# Editing a minibinder against a Pectobacterium DUF3085 protein

The starting design was a 90-residue helical minibinder with an arginine-rich first helix and a strongly acidic middle. Its target was a DUF3085 domain-containing protein from Pectobacterium. How the two sat together was uncertain, since modelling did not settle on a reliable arrangement. Every structure and binding outcome here came from computation, not experiment.

Target sequence: MIRLNKMELSDLSLSDYSVSSMTLSADHKTITLHADGATLFSINEMGDIFDSCDLIIESPNEIKISLYDHEEKKWMDNTVGDVLKDVCELLIDDDIFLRGFGLNTGMWMEIKILKPTDVTAILN

Starting design: MSRRRRRRRRRRERRVAFMSEEDREILENLEEELAEYLEEEGIDEEDIEDLVEEAIDIALGNNVSPEHLEKRKGYLIYLVDQLAEELAEQ

Backbone model:
């Protein structure tokens, strides 16, 4: 088990793995994304492979979920309620951007998480 | 160049150094498919090669393996659409 703080997440990749769940706690303060693997590039240039990852995001100000319409070439709201199948882009800064494909629509999807107070990852 | 682009480039360089012949063939086929897509979209032939190359570079820099890219072609379509839009705004 390895625990990563926010600054250590820049070497984390979820690109080759599937999201098995993404949940919001009952108090709406904690987002937990579970992936069936992860690759960490902090030590090995080819990366160290892990069997699972929990990405834990605390107290965001706002969560926006959008789907990309390839024919109209623009983002639209996630009114159909799709969820991430995978995370091809994981961008961690003051805001967090998760981009991948929607499990149900197959559309390119973005989850924007604004100004969380903390972000950690637990790799197993 | 943004911090995000620099990080993607470094990740790509690592993947290319260890790329198998099978992965290379997958990328070549994907490049051809992307080029055909951009031709159908009316993009000038002189820009197509650069757009395809940059999209592949971004995807590899995000550590998406060629095998997974073949299953996620929509990601590459999204990338070239974004890059083409940026080019048109210049």
């Amino acid at each position: 088990m390895i625990r990563l703080n926010k600054m250590e997440l820049s070497d984390l990749s979820l690109s080759d793995y599937s999201v098995s769940s993404m949940t919001l706690s009952a108090d709406h303060k904690t987002i937990t994304l579970h992936a069936d693997g992860a690759t960490l590039f902090s030590i090995n240039e080819m990366g160290d492979i892990f069997d699972s990852c929990d990405l834990i995001i605390e107290s965001p100000n706002e969560i926006k979920i959008s789907l990309y319409d390839h024919e109209e070439k623009k983002w639209m709201d996630n009114t159909v309620g799709d969820v991430l199948k995978d995370v091809c882009e994981l961008l961690i800064d003051d805001d967090i951007f998760l981009r991948g494909f929607g499990l149900n629509t197959g559309m390119w999807m973005e989850i924007k998480i604004l100004k969380p107070t903390d972000v950690t990852a637990i790799l197993n | 160049m943004s911090r995000r682009r620099r990080r993607r480039r470094r990740r790509r360089e690592r993947r290319v150094a260890f790329m198998s012949e099978e992965d290379r063939e997958i990328l070549e086929n994907l490049e051809e498919e992307l080029a055909e897509y951009l031709e159908e979209e009316g993009i000038d032939e002189e820009d197509i090669e650069d757009l395809v190359e940059e999209a592949i570079d971004i995807a590899l820099g995000n550590n998406v393996s060629p095998e997974h890219l073949e299953k996620r072609k929509g990601y590459l379509i999204y990338l070239v659409d974004q890059l083409a839009e940026e080019l048109a705004e210049q």

Each variant carried one edit and was compared with the working design, meaning the best design up to that point.

## Helix 2, helix 5 and the loop before it

E41D shortened an acidic side chain in binder helix 2 by one carbon. With the placement uncertain, E41 had no identifiable partner on the target. Predicted affinity came out about level, and the edit was not kept. The variant could not be placed reliably either, so there were no contacts to interpret.

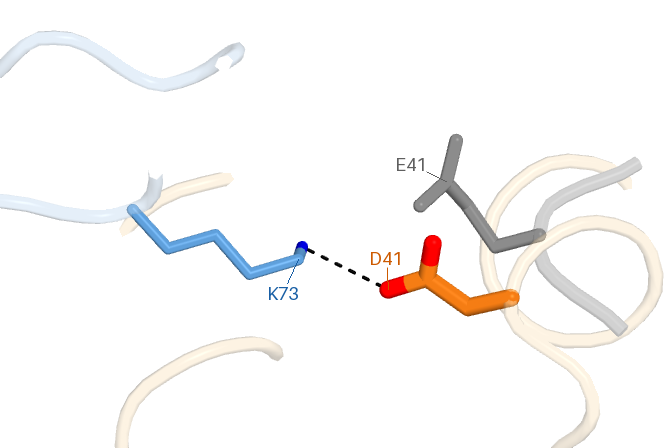
Binder edit E41D near target K73, with the old side chain in gray, the new one in orange and target residues in blue. Only one of the repeated predictions is pictured each time, with dashes for its possible hydrogen bonds; only those that persist from model to model count as bonds in the text.

Y75L replaced a tyrosine in binder helix 5, whose partners were likewise unknown, with a smaller aliphatic side chain. The predicted outcome was a loss of affinity, and Y75 stayed. The arrangement remained unresolved. The loss suggested that tyrosine offered something leucine could not, though no contacts were available to support that reading.

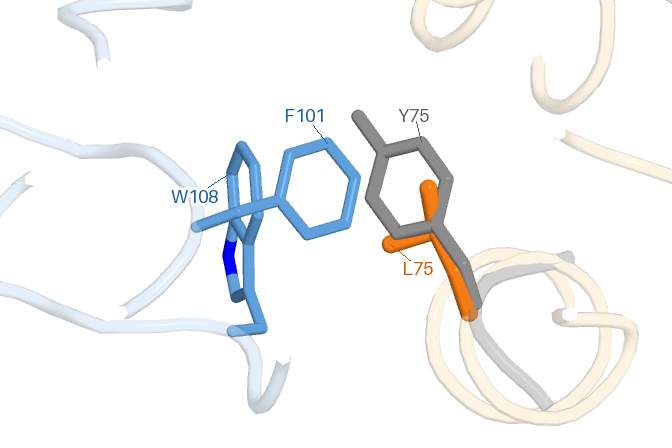
Binder edit Y75L with target F101 and W108, the old binder superimposed on the new pose.

I77Y put a phenol ring in place of a branched side chain in the same helix, where I77 had no assignable contacts. In comparison to the working design, the binder carrying I77Y showed essentially no change in predicted affinity, and it was set aside. Its position on the target was still too uncertain to suggest a reason.

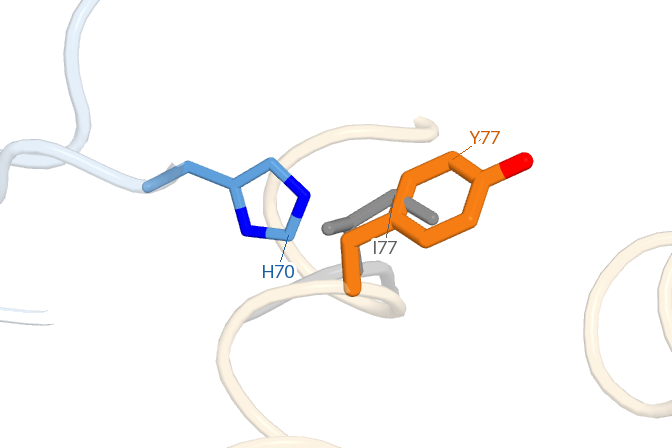
Binder edit I77Y near target H70.

R72K exchanged one positive side chain for another in the binder loop before helix 5. What R72 touched was unknown. Per the model, R72K probably boosted affinity for the target, and this variant became the working design.

The binder now had a defined placement. K72 formed a salt bridge with target D86 and lay against target C88 and F101. Lysine carries a compact charged tip on a flexible hydrocarbon stem, which suits an acid situated beside a nonpolar patch. Since arginine has the same charge, shape was the likelier explanation: its broad guanidinium group may have fitted this spot less well.

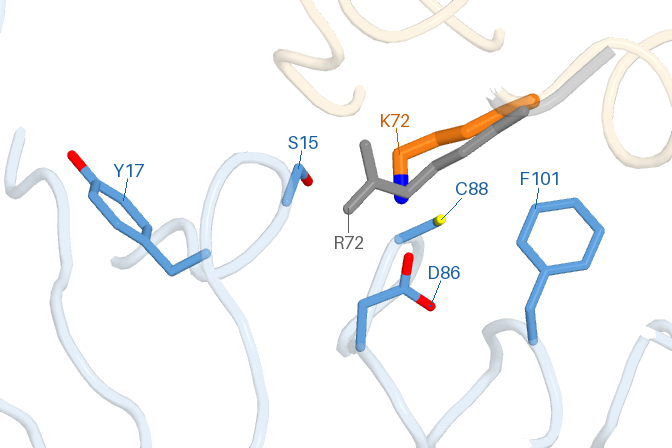
Binder edit R72K among target S15, Y17, D86, C88 and F101.

## Helix 1 and the aromatic face of helix 5

R4F replaced an arginine near the start of binder helix 1 that hydrogen-bonded to the backbone of target I92. The variant's affinity was estimated to be close to that of the working design, and R4 was retained. Phenylalanine has no side-chain donor for such a bond, and it found no lasting partner. The original hydrogen bond therefore seemed to contribute little.

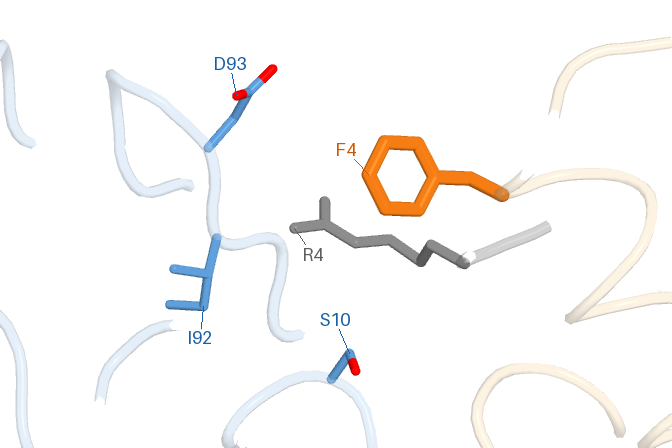
Binder edit R4F with target S10, I92 and D93.

Y75W enlarged the aromatic side chain at binder position 75. In the working design, the tyrosine rested against target C88, E89, F101 and W108 and hydrogen-bonded to E89. With Y75W, the binder's predicted hold on the target tightened greatly, and the edit was carried forward alongside R72K.

Tryptophan touched the same four residues and kept a hydrogen bond to E89, which its ring NH can donate. Its broader surface probably covered this largely nonpolar patch more fully. That reading also fitted the earlier loss with leucine, which is smaller and lacks both ring and donor, although leucine was tried before R72K. Elsewhere, binder N62 gained a backbone hydrogen bond to target S13 and lost its bond to target E89, while binder Y37 lost one to target K73.

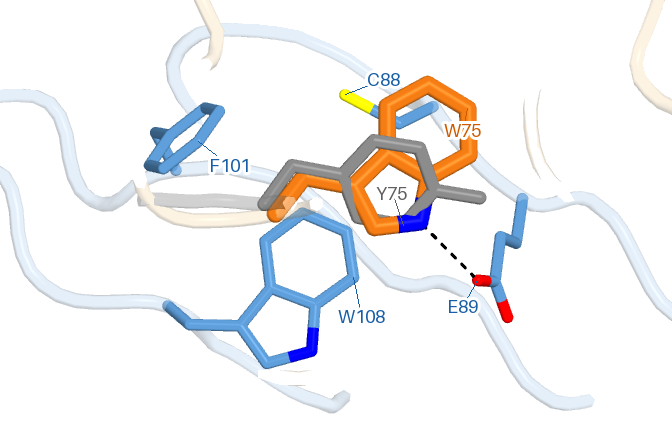
Binder edit Y75W against target C88, E89, F101 and W108.

Y78F removed the hydroxyl from a tyrosine one turn further along binder helix 5, where the ring nestled against the target's Y68, W75 and W108. The variant gave parity in predicted affinity and was not adopted. Phenylalanine met the same three aromatic residues, suggesting that the ring did the packing and the hydroxyl was dispensable. Binder Q82 lost its hydrogen bond to target Y68, and binder R14 gained a salt bridge with target E45.

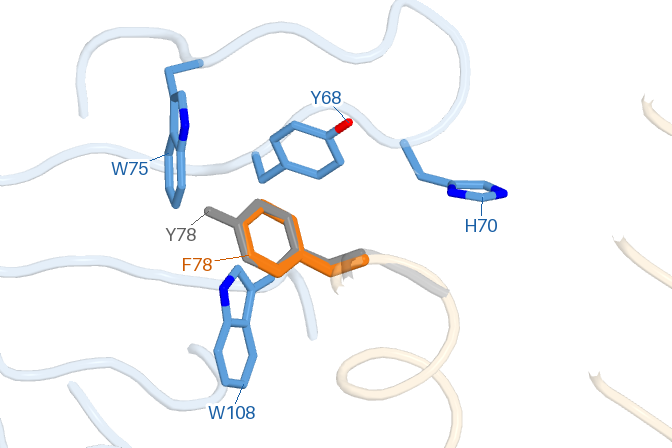
Binder edit Y78F with the target's Y68, H70, W75 and W108.

R10W placed a large aromatic residue in binder helix 1, where R10 made no consistent contact with the target. The predicted outcome was no real change in affinity, so R10 stayed. The tryptophan found no partner either, which probably explained why its bulk added nothing. The salt bridge between binder R14 and target E45 appeared again, without evident benefit.

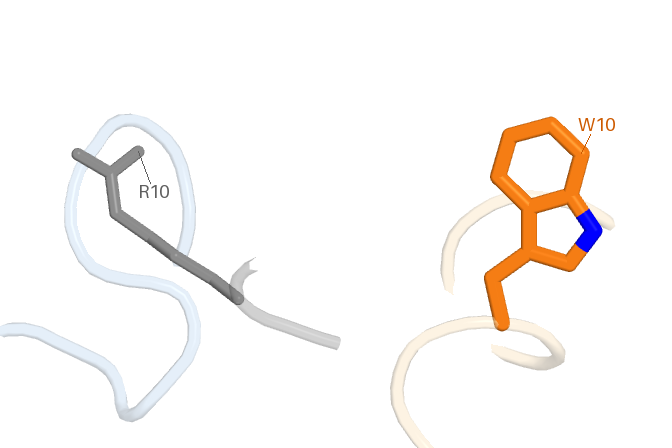
Binder edit R10W, the old binder superimposed on the new pose, with no target residue near enough to draw.

## Helix 4 and the loop before it

N63G removed the side chain of a binder loop asparagine that leaned on target F41. In comparison to the working design, the binder carrying N63G showed a gain in predicted affinity. The edit joined R72K and Y75W in the working design.

Glycine only grazed target S13, S15, D16 and F41, so its own contacts did not account for the gain. It can adopt backbone angles that are difficult for other residues, and it may have let the loop settle more comfortably against the target. Binder R11 also came to rest on target F41, perhaps using room that the asparagine had occupied.

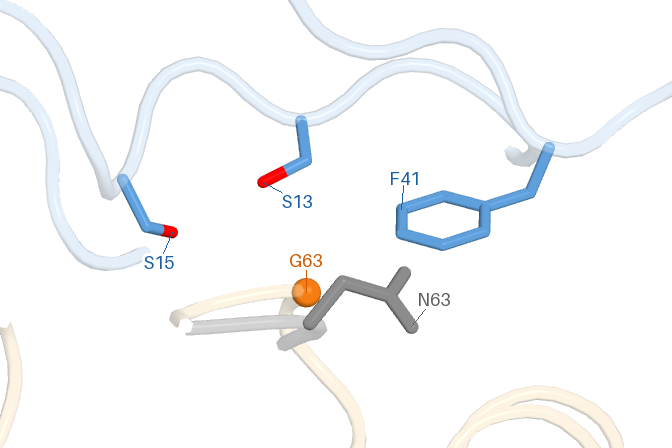
Binder edit N63G beside target S13, S15 and F41.

H68N swapped a ring for a small amide in binder helix 4. H68 lay against target D16 and hydrogen-bonded to its backbone. Per the model, H68N probably did not alter affinity, and histidine was kept. Asparagine still touched D16 and hydrogen-bonded to it, so either polar residue seemed adequate. Binder R7 lost its packing against target S10, and binder R11 its bond to the S10 backbone, at no apparent net cost.

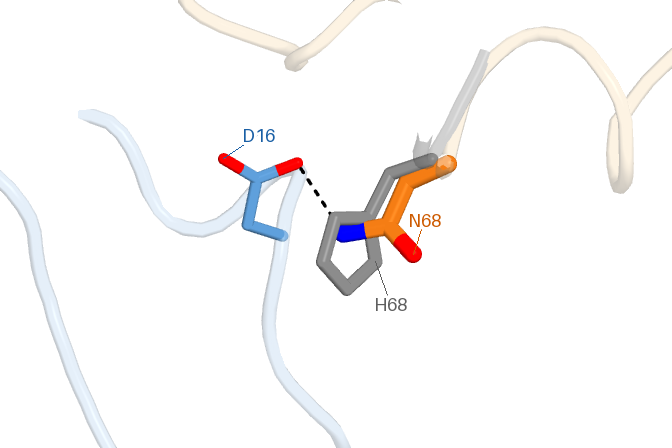
Binder edit H68N next to target D16.

V64H introduced a larger, polar ring into the binder loop, where valine sat against target S15. This variant's affinity was estimated to be far lower than that of the working design, and it was discarded.

Histidine actually made more contacts, touching target S15 and C88 and hydrogen-bonding to S15 and the C88 backbone. However, binder K72 lost its packing against target F101, and binder D81 its packing against target K73, while binder R15 picked up target F41. The ring may have crowded the area around C88, where binder K72 and W75 also sat. New hydrogen bonds can be a poor trade if they disturb neighbouring packing.

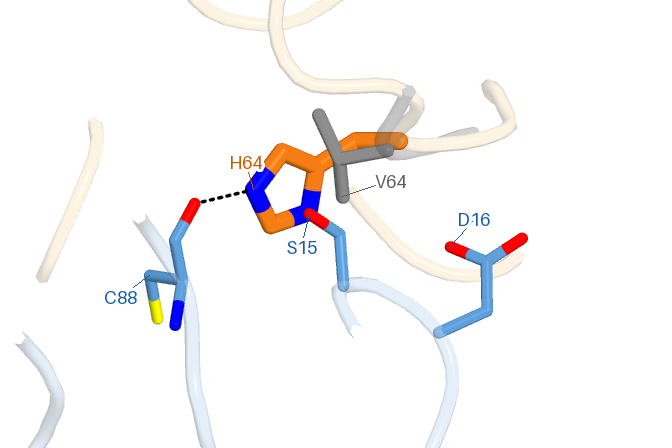
Binder edit V64H with target S15, D16 and C88.

## Along helices 1, 2 and 5

F18R replaced a phenylalanine in binder helix 1 that lay across target E45 and M46. With F18R, the modelled hold on the target was about unchanged, and F18 remained. Arginine formed a salt bridge with E45 and still touched M46, and binder R14 paired with E45 too. The charge pairs may simply have offset the lost ring packing, since salt bridges exposed to water often yield little.

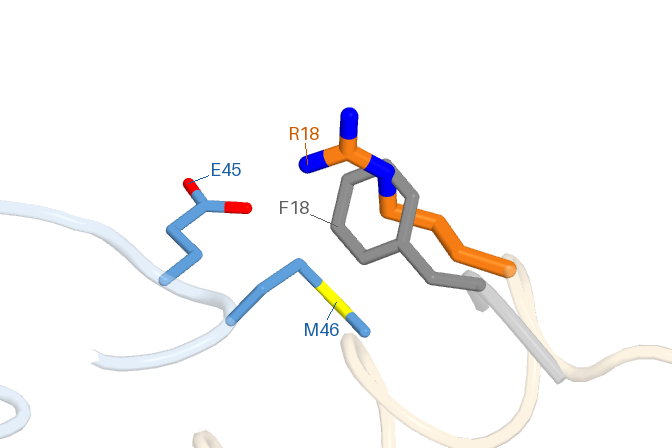
Binder edit F18R beside target E45 and M46.

N29S shortened a polar residue in binder helix 2 that had no regular partner on the target. Predicted affinity was at parity, and the edit was dropped. Serine also stayed clear of the target, consistent with a position outside the interface.

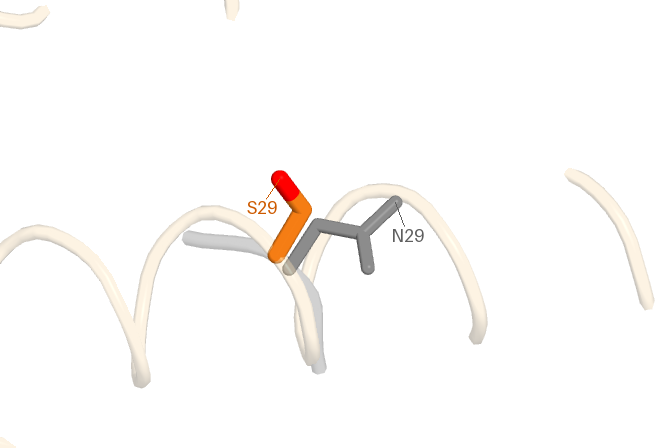
Binder edit N29S, with no target residue within drawing range.

A84V added a branched nonpolar side chain late in binder helix 5, where alanine made no sustained target contact. The predicted outcome was no appreciable change in affinity, and A84 stayed. Valine did not engage the target either, so its extra surface presumably had nothing there to cover. Binder Y37 regained its hydrogen bond to target K73, while binder R4 slipped off target L91.

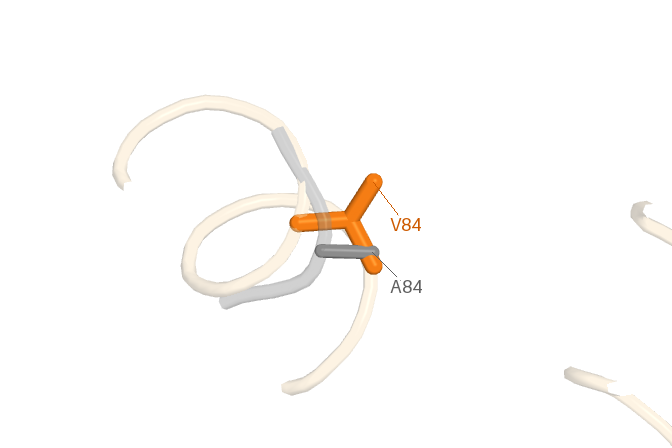
Binder edit A84V, with no target residue close enough to show.

D81H removed a negative charge from binder helix 5, where aspartate touched target K73 and formed a salt bridge with it. In comparison to the working design, the binder carrying D81H showed about the same predicted affinity, and it was not taken forward. Histidine hydrogen-bonded to target Y68 and rested against target H70 and K73, which may have compensated for the lost salt bridge. Binder R4 again lost contact with target L91.

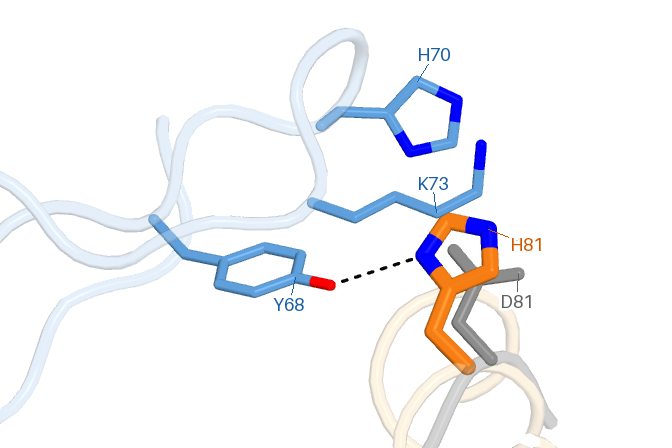
Binder edit D81H among target Y68, H70 and K73.

R3T put a small neutral residue near the beginning of binder helix 1, where R3 had no persistent target contact. Per the model, R3T probably left affinity as it was, and the working design stood. Threonine also lacked a partner, suggesting that neither length nor charge mattered much there.

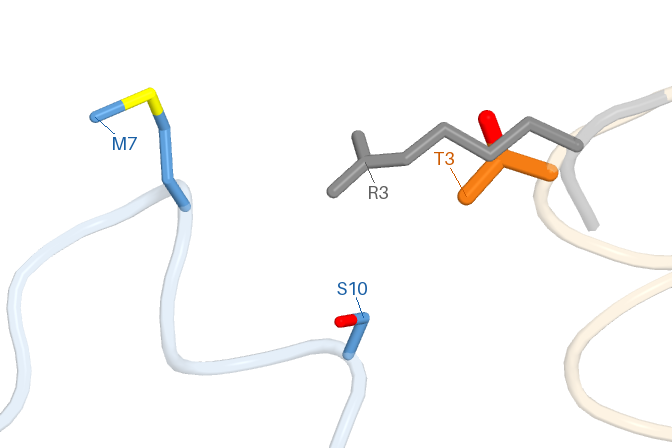
Binder edit R3T with target M7 and S10.

## The whole interface

The best design overall carried R72K, Y75W and N63G. Its predicted binding was far better than that of the starting design, and its interface was modelled with confidence.

Final design: MSRRRRRRRRRRERRVAFMSEEDREILENLEEELAEYLEEEGIDEEDIEDLVEEAIDIALGNGVSPEHLEKKKGWLIYLVDQLAEELAEQ

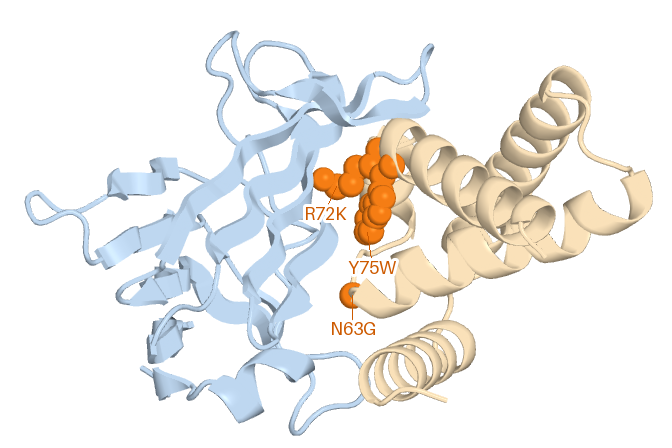
The whole final complex, with the target in pale blue, the binder in pale orange and side chains that differ from the start as orange spheres.

The predictions favored a binder anchored on the target patch formed by C88, E89, F101 and W108. At binder position 75, they preferred a broad aromatic side chain able to donate a hydrogen bond, with tryptophan well ahead of tyrosine. At position 72, they preferred lysine to arginine for reaching target D86 beside that patch. In the loop facing target S13 to D16, they favored small residues: glycine at 63 and a compact valine at 64.

The surrounding contacts were more tolerant. Tyrosine or phenylalanine at binder position 78 suited the target's aromatic cluster, and histidine or asparagine at 68 supplied a hydrogen bond to target D16. Binder positions 18 and 81 each accepted either a salt bridge or ring packing.

The predictions argued against shrinking binder position 75 to leucine and, more strongly, against a bulky histidine at 64. They gave no reward for editing positions that did not reach the target, and extra hydrogen bonds or salt bridges alone were no sign of a better design.